A nanobody against an HPt domain, change by change

A tyrosine at the end of a helix, with a second tyrosine in the loop beside it, marked this site of nonpolar and acidic side chains. The target was a histidine-containing phosphotransfer (HPt) domain protein from Tindallia californiensis. All structures and effects on binding were predicted from modelled interfaces, and none was measured.

The target sequence was: MVMIDIERFMNEAEIDQETARELYGLFLDDLVQQKDSLEKQIRMKDVSEICRTVHSIKGIAGTYYACQLEKKAAFVERVILSRELFPADQCDALLEEIIKTIHDTKMIMER

The starting nanobody, numbered sequentially along its chain, was: QVQLQESGGGLVQAGGSLRLSCAASGNIDRNALMGWYRQAPGKEREFVAAISLRGSTAYADSVKGRFTISRDNAKNTVYLQMNSLKPEDTAVYYCASNLRHYWGQGTQVTVSS

Predicted starting complex, target first:
């Protein structure tokens, strides 16, 4: 299963593969920082900040066509907005998807 | 719902410098990847440079070392400093948010020999 649609990213951004690898480096840096922030926010159960971080992850995942990550972040955002509860299980699932996406991004950059 | 306004283009002699600006307004995504593209007459639009919210940058090979992208998040403005300009840099320069999701109207840069 393709976790990141690099062909679509390249076509939509009108760039070659080498430029795309460079841009995925920017994505990787942002994902690592967002993961660290989200982990801290989850420990503090800071639902307001979790929602902001999840929204940001949804946005960058969409920009880079990391489709599963985008879907998972959108789901967590909806749960927070609709239930007004700390969504521990959904946050953990999102962290797992971030880790997978980081791994896949590194593989794209090494090709 | 994002509006982008480019400025700073003009006519310059080869070897000269120009600085382009792109002011963003509207519903701005705080994680927006901002960038510049250009299109010369009869050619396809091409990527020039991009900058993340955190300031990390990427450049097309043809402009590395000559162009510098920067941003001022407080003003929602992105800049492209263009040094050592060549006639081959002649193009309409477009600001883009999330690469190609939102576009400005473009600003003409003409480099004479």
């Amino acid at each position: 299963m393709v976790m990141i649609d690099i062909e679509r990213f390249m076509n939509e951004a009108e760039i070659d593969q080498e430029t795309a690898r460079e841009l995925y480096g920017l994505f990787l840096d942002d994902l690592v920082q967002q993961k660290d922030s989200l982990e801290k926010q989850i420990r503090m159960k800071d639902v307001s900040e979790i929602c902001r971080t999840v929204h940001s992850i949804k946005g960058i995942a969409g920009t880079y066509y990391a489709c599963q990550l985008e879907k998972k972040a959108a789901f967590v955002e909806r749960v927070i907005l609709s239930r007004e509860l700390f969504p521990a299980d959904q946050c953990d699932a999102l962290l797992e998807e971030i880790i997978k996406t980081i791994h896949d991004t590194k593989m794209i950059m090494e090709r | 719902q994002v509006q982008l306004q480019e400025s700073g283009g003009g006519l310059v002699q080869a070897g000269g410098s120009l600085r382009l600006s792109c002011a963003a307004s509207g519903n701005i995504d705080r994680n927006a990847l901002m960038g510049w593209y250009r299109q010369a007459p009869g050619k396809e639009r091409e990527f020039v440079a991009a900058i993340s919210l955190r300031g990390s940058t990427a450049y097309a090979d043809s402009v590395k070392g000559r162009f510098t992208i920067s941003r001022d998040n407080a003003k929602n403005t992105v800049y492209l400093q263009m040094n050592s300009l060549k006639p081959e840099d002649t193009a309409v320069y477009y600001c883009a948010s999330n690469l190609r999701h939102y576009w400005g109207q473009g600003t003409q840069v003409t480099v004479s020999s």

Each round altered the incumbent, the best design so far.

We begin with Thr57Leu and Arg100Met, where the predicted verdict was a loss. In CDR3, Arg100 had formed a salt bridge with target Glu14 and a hydrogen bond to the backbone of target Glu12. Methionine kept some packing but neither bond, a plausible cost. Binder position 57 only grazed target Leu26 either way.

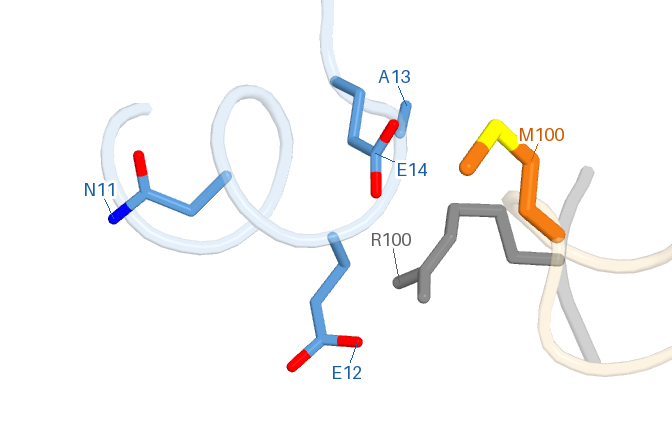
Arg100Met beside target Glu12, Ala13 and Glu14, with the old side chain gray, the new one orange and target residues blue. The close-ups each come from a single predicted structure, whose polar contacts are dashed; the text goes by what most predictions agree on, which may be fewer bonds.

The variant with Leu33Ser, Ala58Ser and Asn98His was predicted to lower affinity sharply. It had no reliable pose, so its contacts could not be read. Ala58, in CDR2, had rested against target Glu22 and Leu23, where a hydroxyl may be unwelcome.

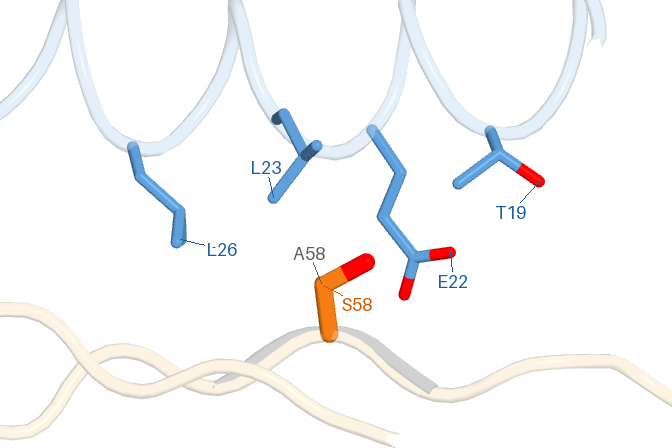
Ala58Ser, laid onto the earlier pose, near target Glu22, Leu23 and Leu26.

Leu33Arg with Asn98Tyr was worth a look because it was predicted to impair binding severely. Again the model found no convincing placement. Leu33, in CDR1, had brushed target Leu26 and Tyr64, and Asn98 target Thr63. Charge or bulk may have been awkward in these largely nonpolar surroundings.

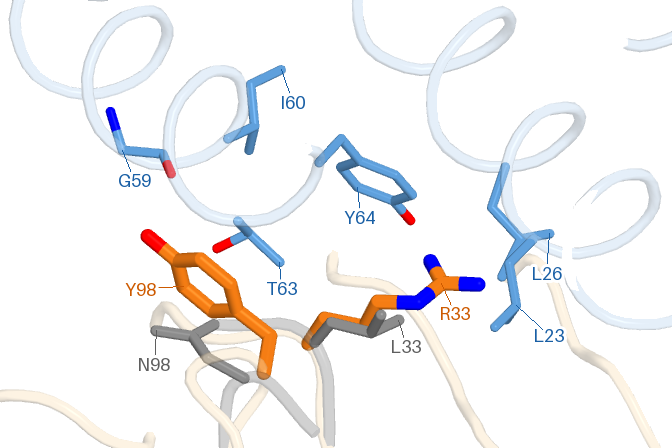
Leu33Arg and Asn98Tyr, laid onto the earlier pose, near target Leu26, Thr63 and Tyr64.

For Asn31Pro, Ala58Pro and Tyr59Val, the computed verdict was a heavy loss, with the pose uncertain. Asn31 had hydrogen-bonded to target Ser56, while Tyr59 had only skimmed target Glu22. Proline restricts the backbone, so either proline might have distorted its CDR.

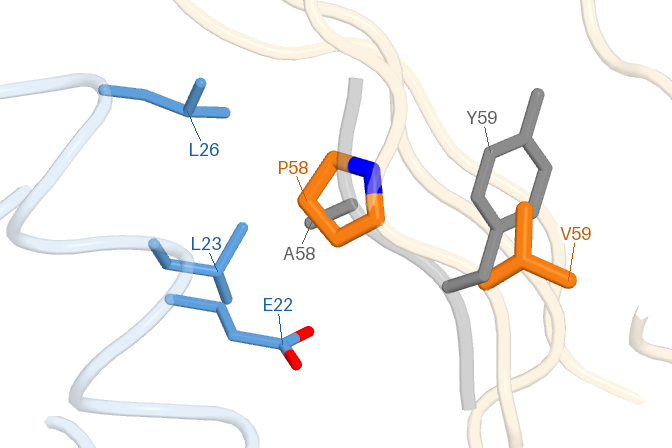
Ala58Pro and Tyr59Val near target Glu22, Leu23 and Leu26.

Arg30His with Leu99Asn came out as affinity-lowering in the prediction. Histidine removed a like-charge approach to target Arg52, but Asn99 only brushed target Phe9 and Ala13, against which leucine had nestled. Putting a polar group on that greasy patch probably outweighed the relief.

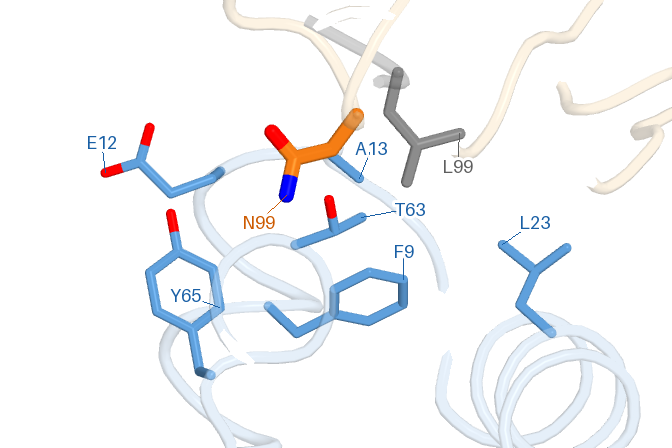
Leu99Asn near target Phe9, Glu12 and Ala13.

Leu33Phe and Leu99Ile together were expected to impair binding. Phenylalanine packed more fully on target Leu26 and Tyr64, and isoleucine retained target Phe9 and Ala13, so the local contacts did not explain the result. Elsewhere, binder Phe47 left target Ile15 and binder Asn31 lost its hydrogen bond.

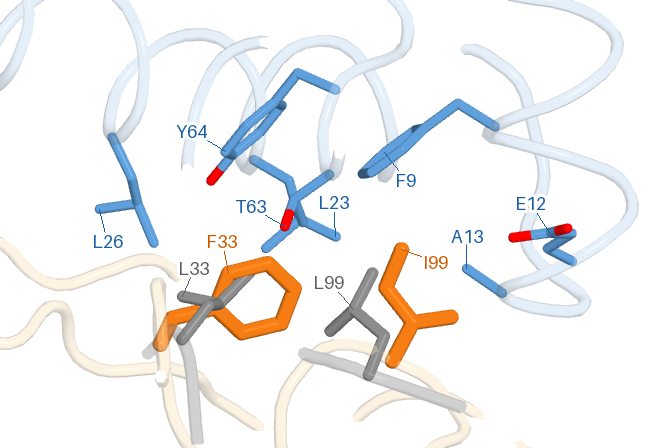
Leu33Phe and Leu99Ile near target Phe9, Ala13, Leu26 and Tyr64.

For Asn31Ser and Leu53Arg, the predicted verdict was a gain. Serine gave up the contacts with target Ser56 and Ile60, although binder Ala32 now packed on Ile60. Position 53 in CDR2, previously without a steady partner, formed a salt bridge with target Asp30. That charge pairing was the likely benefit, though it was not tested alone. Both changes entered the incumbent.

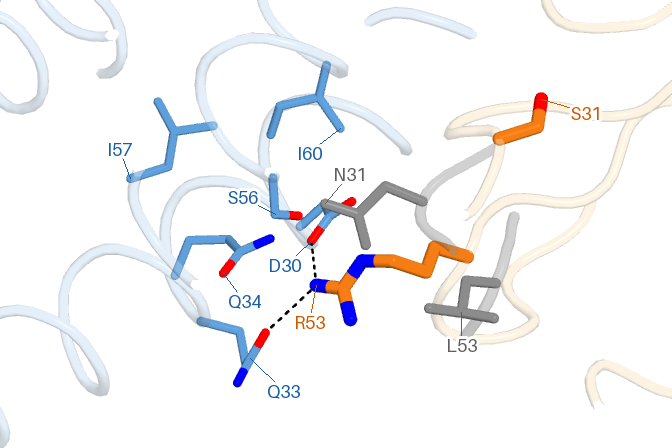
Asn31Ser and Leu53Arg near target Asp30, Ser56 and Ile60.

The variant carrying Leu33His and Arg100Lys was predicted to lower affinity. In the new incumbent, Arg100 hydrogen-bonded to target Tyr65 and the backbone of target Gly62 and Thr63. Lysine kept only the Tyr65 bond and shifted toward target Glu12 and Ala13. His33 added a hydrogen bond to target Tyr64, but that may not have repaid the loss of arginine's many-pronged tip.

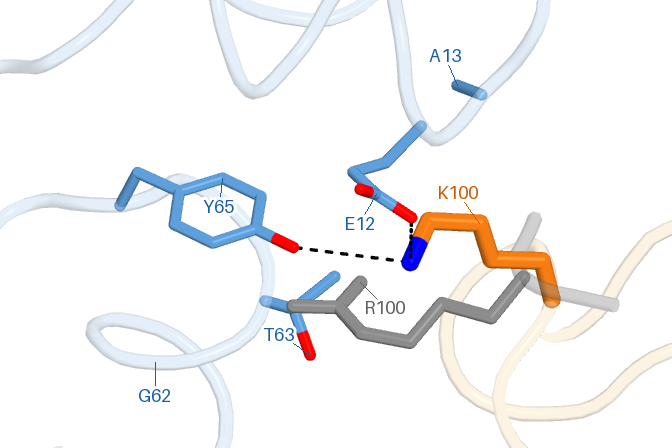
Arg100Lys near target Gly62, Thr63 and Tyr65.

Ser56Phe with Ala58Leu drew attention for a severe predicted drop in binding, with no dependable pose. Binder Ser56 had hydrogen-bonded to target Asp29, and Ala58 had sat against target Glu22 and Leu26. Either larger side chain may have crowded that helix.

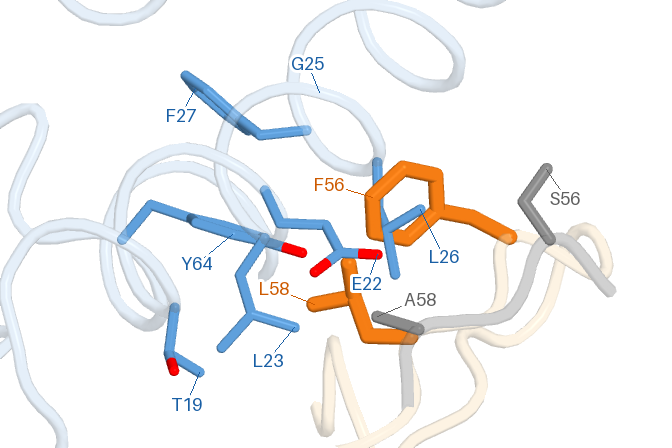
Ser56Phe and Ala58Leu, laid onto the earlier pose, near target Glu22, Leu23 and Leu26.

Thr57Ile, Ala58Ser and Leu99Asn received a computed verdict of a large loss, and the placement was unresolved. Thr57 had hardly met the target. The other changes put polar groups where the binder had packed on target Leu26 and Ala13, and both had appeared in earlier losing variants.

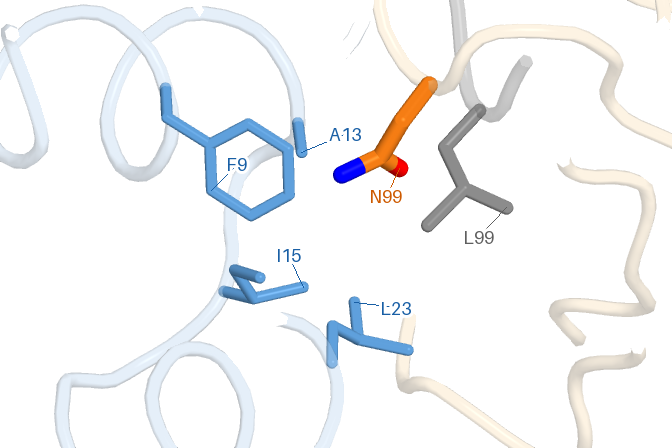
Leu99Asn near target Phe9, Ala13 and Leu23.

The combination of Leu33Tyr, Tyr59Ala and His101Arg was classed as strongly affinity-lowering in the model, again without a trustworthy pose. Leu33 had packed on target Tyr64, where another ring might fit poorly. Binder Tyr59 and His101 had made little or no contact, so the cause remained open.

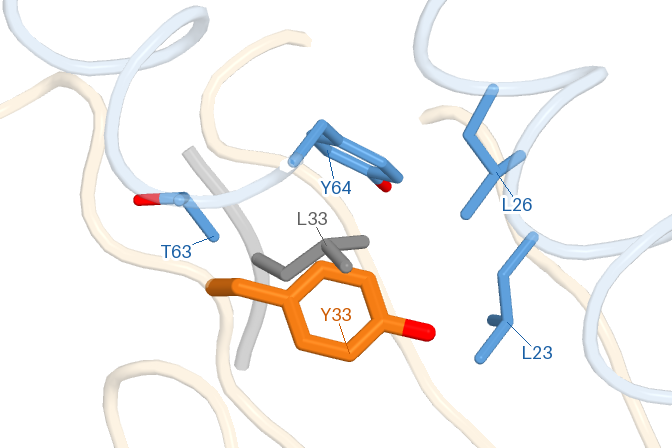
Leu33Tyr near target Leu26, Thr63 and Tyr64.

Ser56Gly with Ala58Val merited a look because it was predicted to improve binding. Glycine surrendered the hydrogen bond to target Asp29. Valine kept target Glu22 and Leu26 and also reached target Leu23, as did binder Leu33. A compact nonpolar branch seemed to fit where serine, proline and leucine had accompanied losses, though glycine may have helped. Both changes were carried forward.

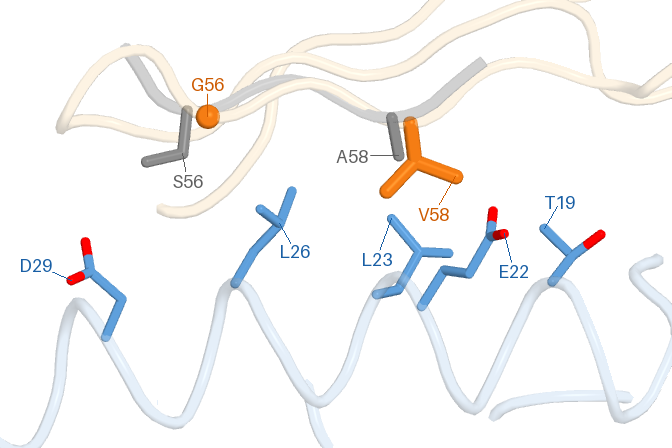
Ser56Gly and Ala58Val near target Leu23, Leu26 and Asp29.

For Leu33Met, Arg53Asn and Arg54Lys, the predicted verdict was a steep loss. Methionine added packing on target Leu26, but Asn53 could not keep the salt bridge to target Asp30, and Lys54 lost arginine's bridge to target Asp29. Binder Ala32 also left target Ile60 and Thr63. Losing both bridges probably mattered.

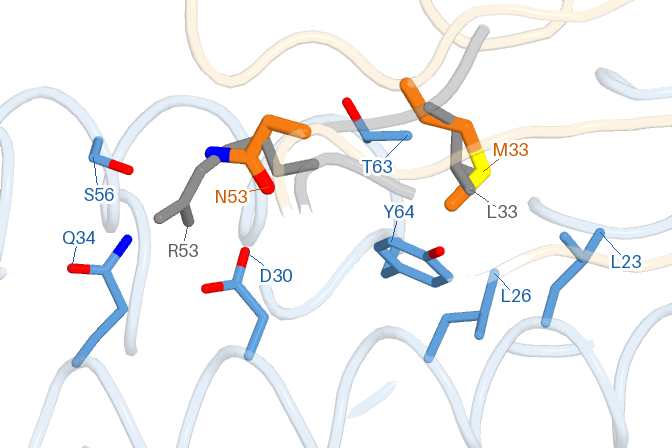
Leu33Met and Arg53Asn near target Leu26, Asp30 and Tyr64.

The variant with Arg30Asp, Ser52Asn and Arg54Leu was predicted to enhance affinity. Binder position 30 had no steady contact before or after. Asn52 kept serine's packing on target Leu26 and added a hydrogen bond to its backbone. Leu54 gave up the salt bridge but lay against target Asp29, Asp30 and Gln33, suggesting that packing could suffice there while binder Arg53 held its own bridge. All three changes joined the incumbent.

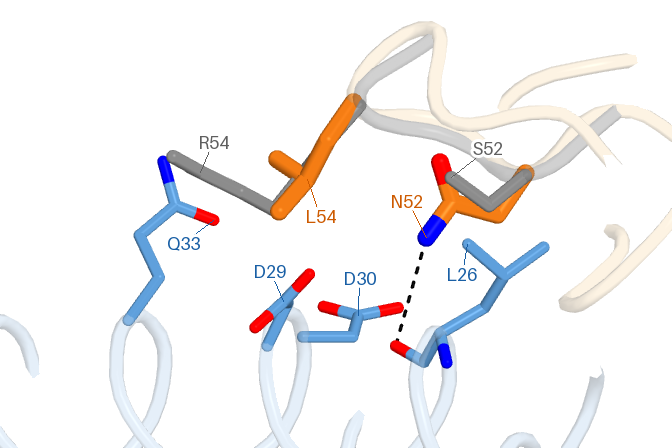
Ser52Asn and Arg54Leu near target Leu26, Asp29, Asp30 and Gln33.

Ala32Val with Leu33Ile was notable for leaving predicted binding about the same. Valine added target Gly59 to alanine's partners, Ile60 and Thr63. Isoleucine only brushed target Leu23 and Tyr64, where leucine had packed, and binder Asn98 lost its hydrogen bond to target Thr63. These effects may have cancelled, and the incumbent stayed.

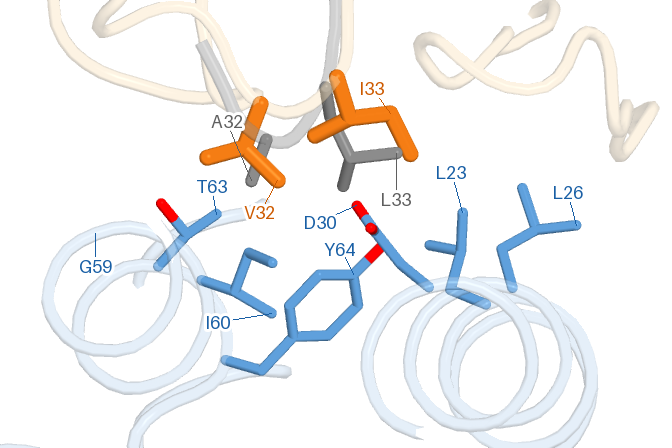
Ala32Val and Leu33Ile near target Leu23, Ile60, Thr63 and Tyr64.

For Gly56Ala and Leu99Asp, the computed verdict was a loss. Alanine only grazed target Leu26 and Asp29. Aspartate abandoned leucine's packing on target Ala13 and Leu23, and binder Asn98 and Arg100 lost their hydrogen bonds to target Thr63. A charge on this nonpolar patch probably unsettled CDR3.

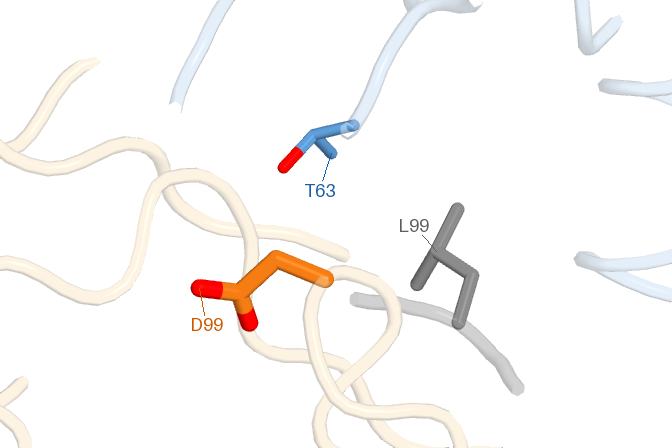
Leu99Asp near target Thr63, with the old binder laid onto the new pose.

The best design therefore carried Arg30Asp, Asn31Ser, Ser52Asn, Leu53Arg, Arg54Leu, Ser56Gly and Ala58Val. It was predicted to bind far better than the start, with a confidently modelled interface.

Its sequence was: QVQLQESGGGLVQAGGSLRLSCAASGNIDDSALMGWYRQAPGKEREFVAAINRLGGTVYADSVKGRFTISRDNAKNTVYLQMNSLKPEDTAVYYCASNLRHYWGQGTQVTVSS

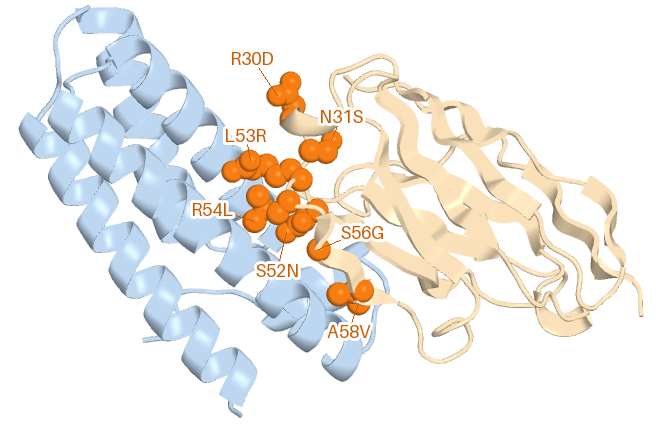
The final complex, with the target pale blue, the binder pale orange and side chains that differ from the start as orange spheres.

So what did this target want? The predictions favored a nonpolar center, with binder Leu33, Val58 and Leu99 around target Leu23, and binder Ala32 on target Ile60 and Thr63. In CDR2 they favored Arg53 pairing with target Asp30, Asn52 bonding to the target backbone, Leu54 packing alongside and glycine at 56. In CDR3, Asn98 and Arg100 supplied hydrogen bonds to target Thr63, with the arginine also reaching Tyr65. From the framework, Tyr37 and Phe47 met target Ala13 and Ile15, while Arg45 and Lys64 paired with target Glu14 and Glu22.

The predictions disfavored polar or aromatic replacements at binder position 33, polar ones at 99, serine, proline or leucine at 58, bulk at 56, and giving up arginine at 53 or 100. Because the changes always came in groups, each of these preferences remained an inference.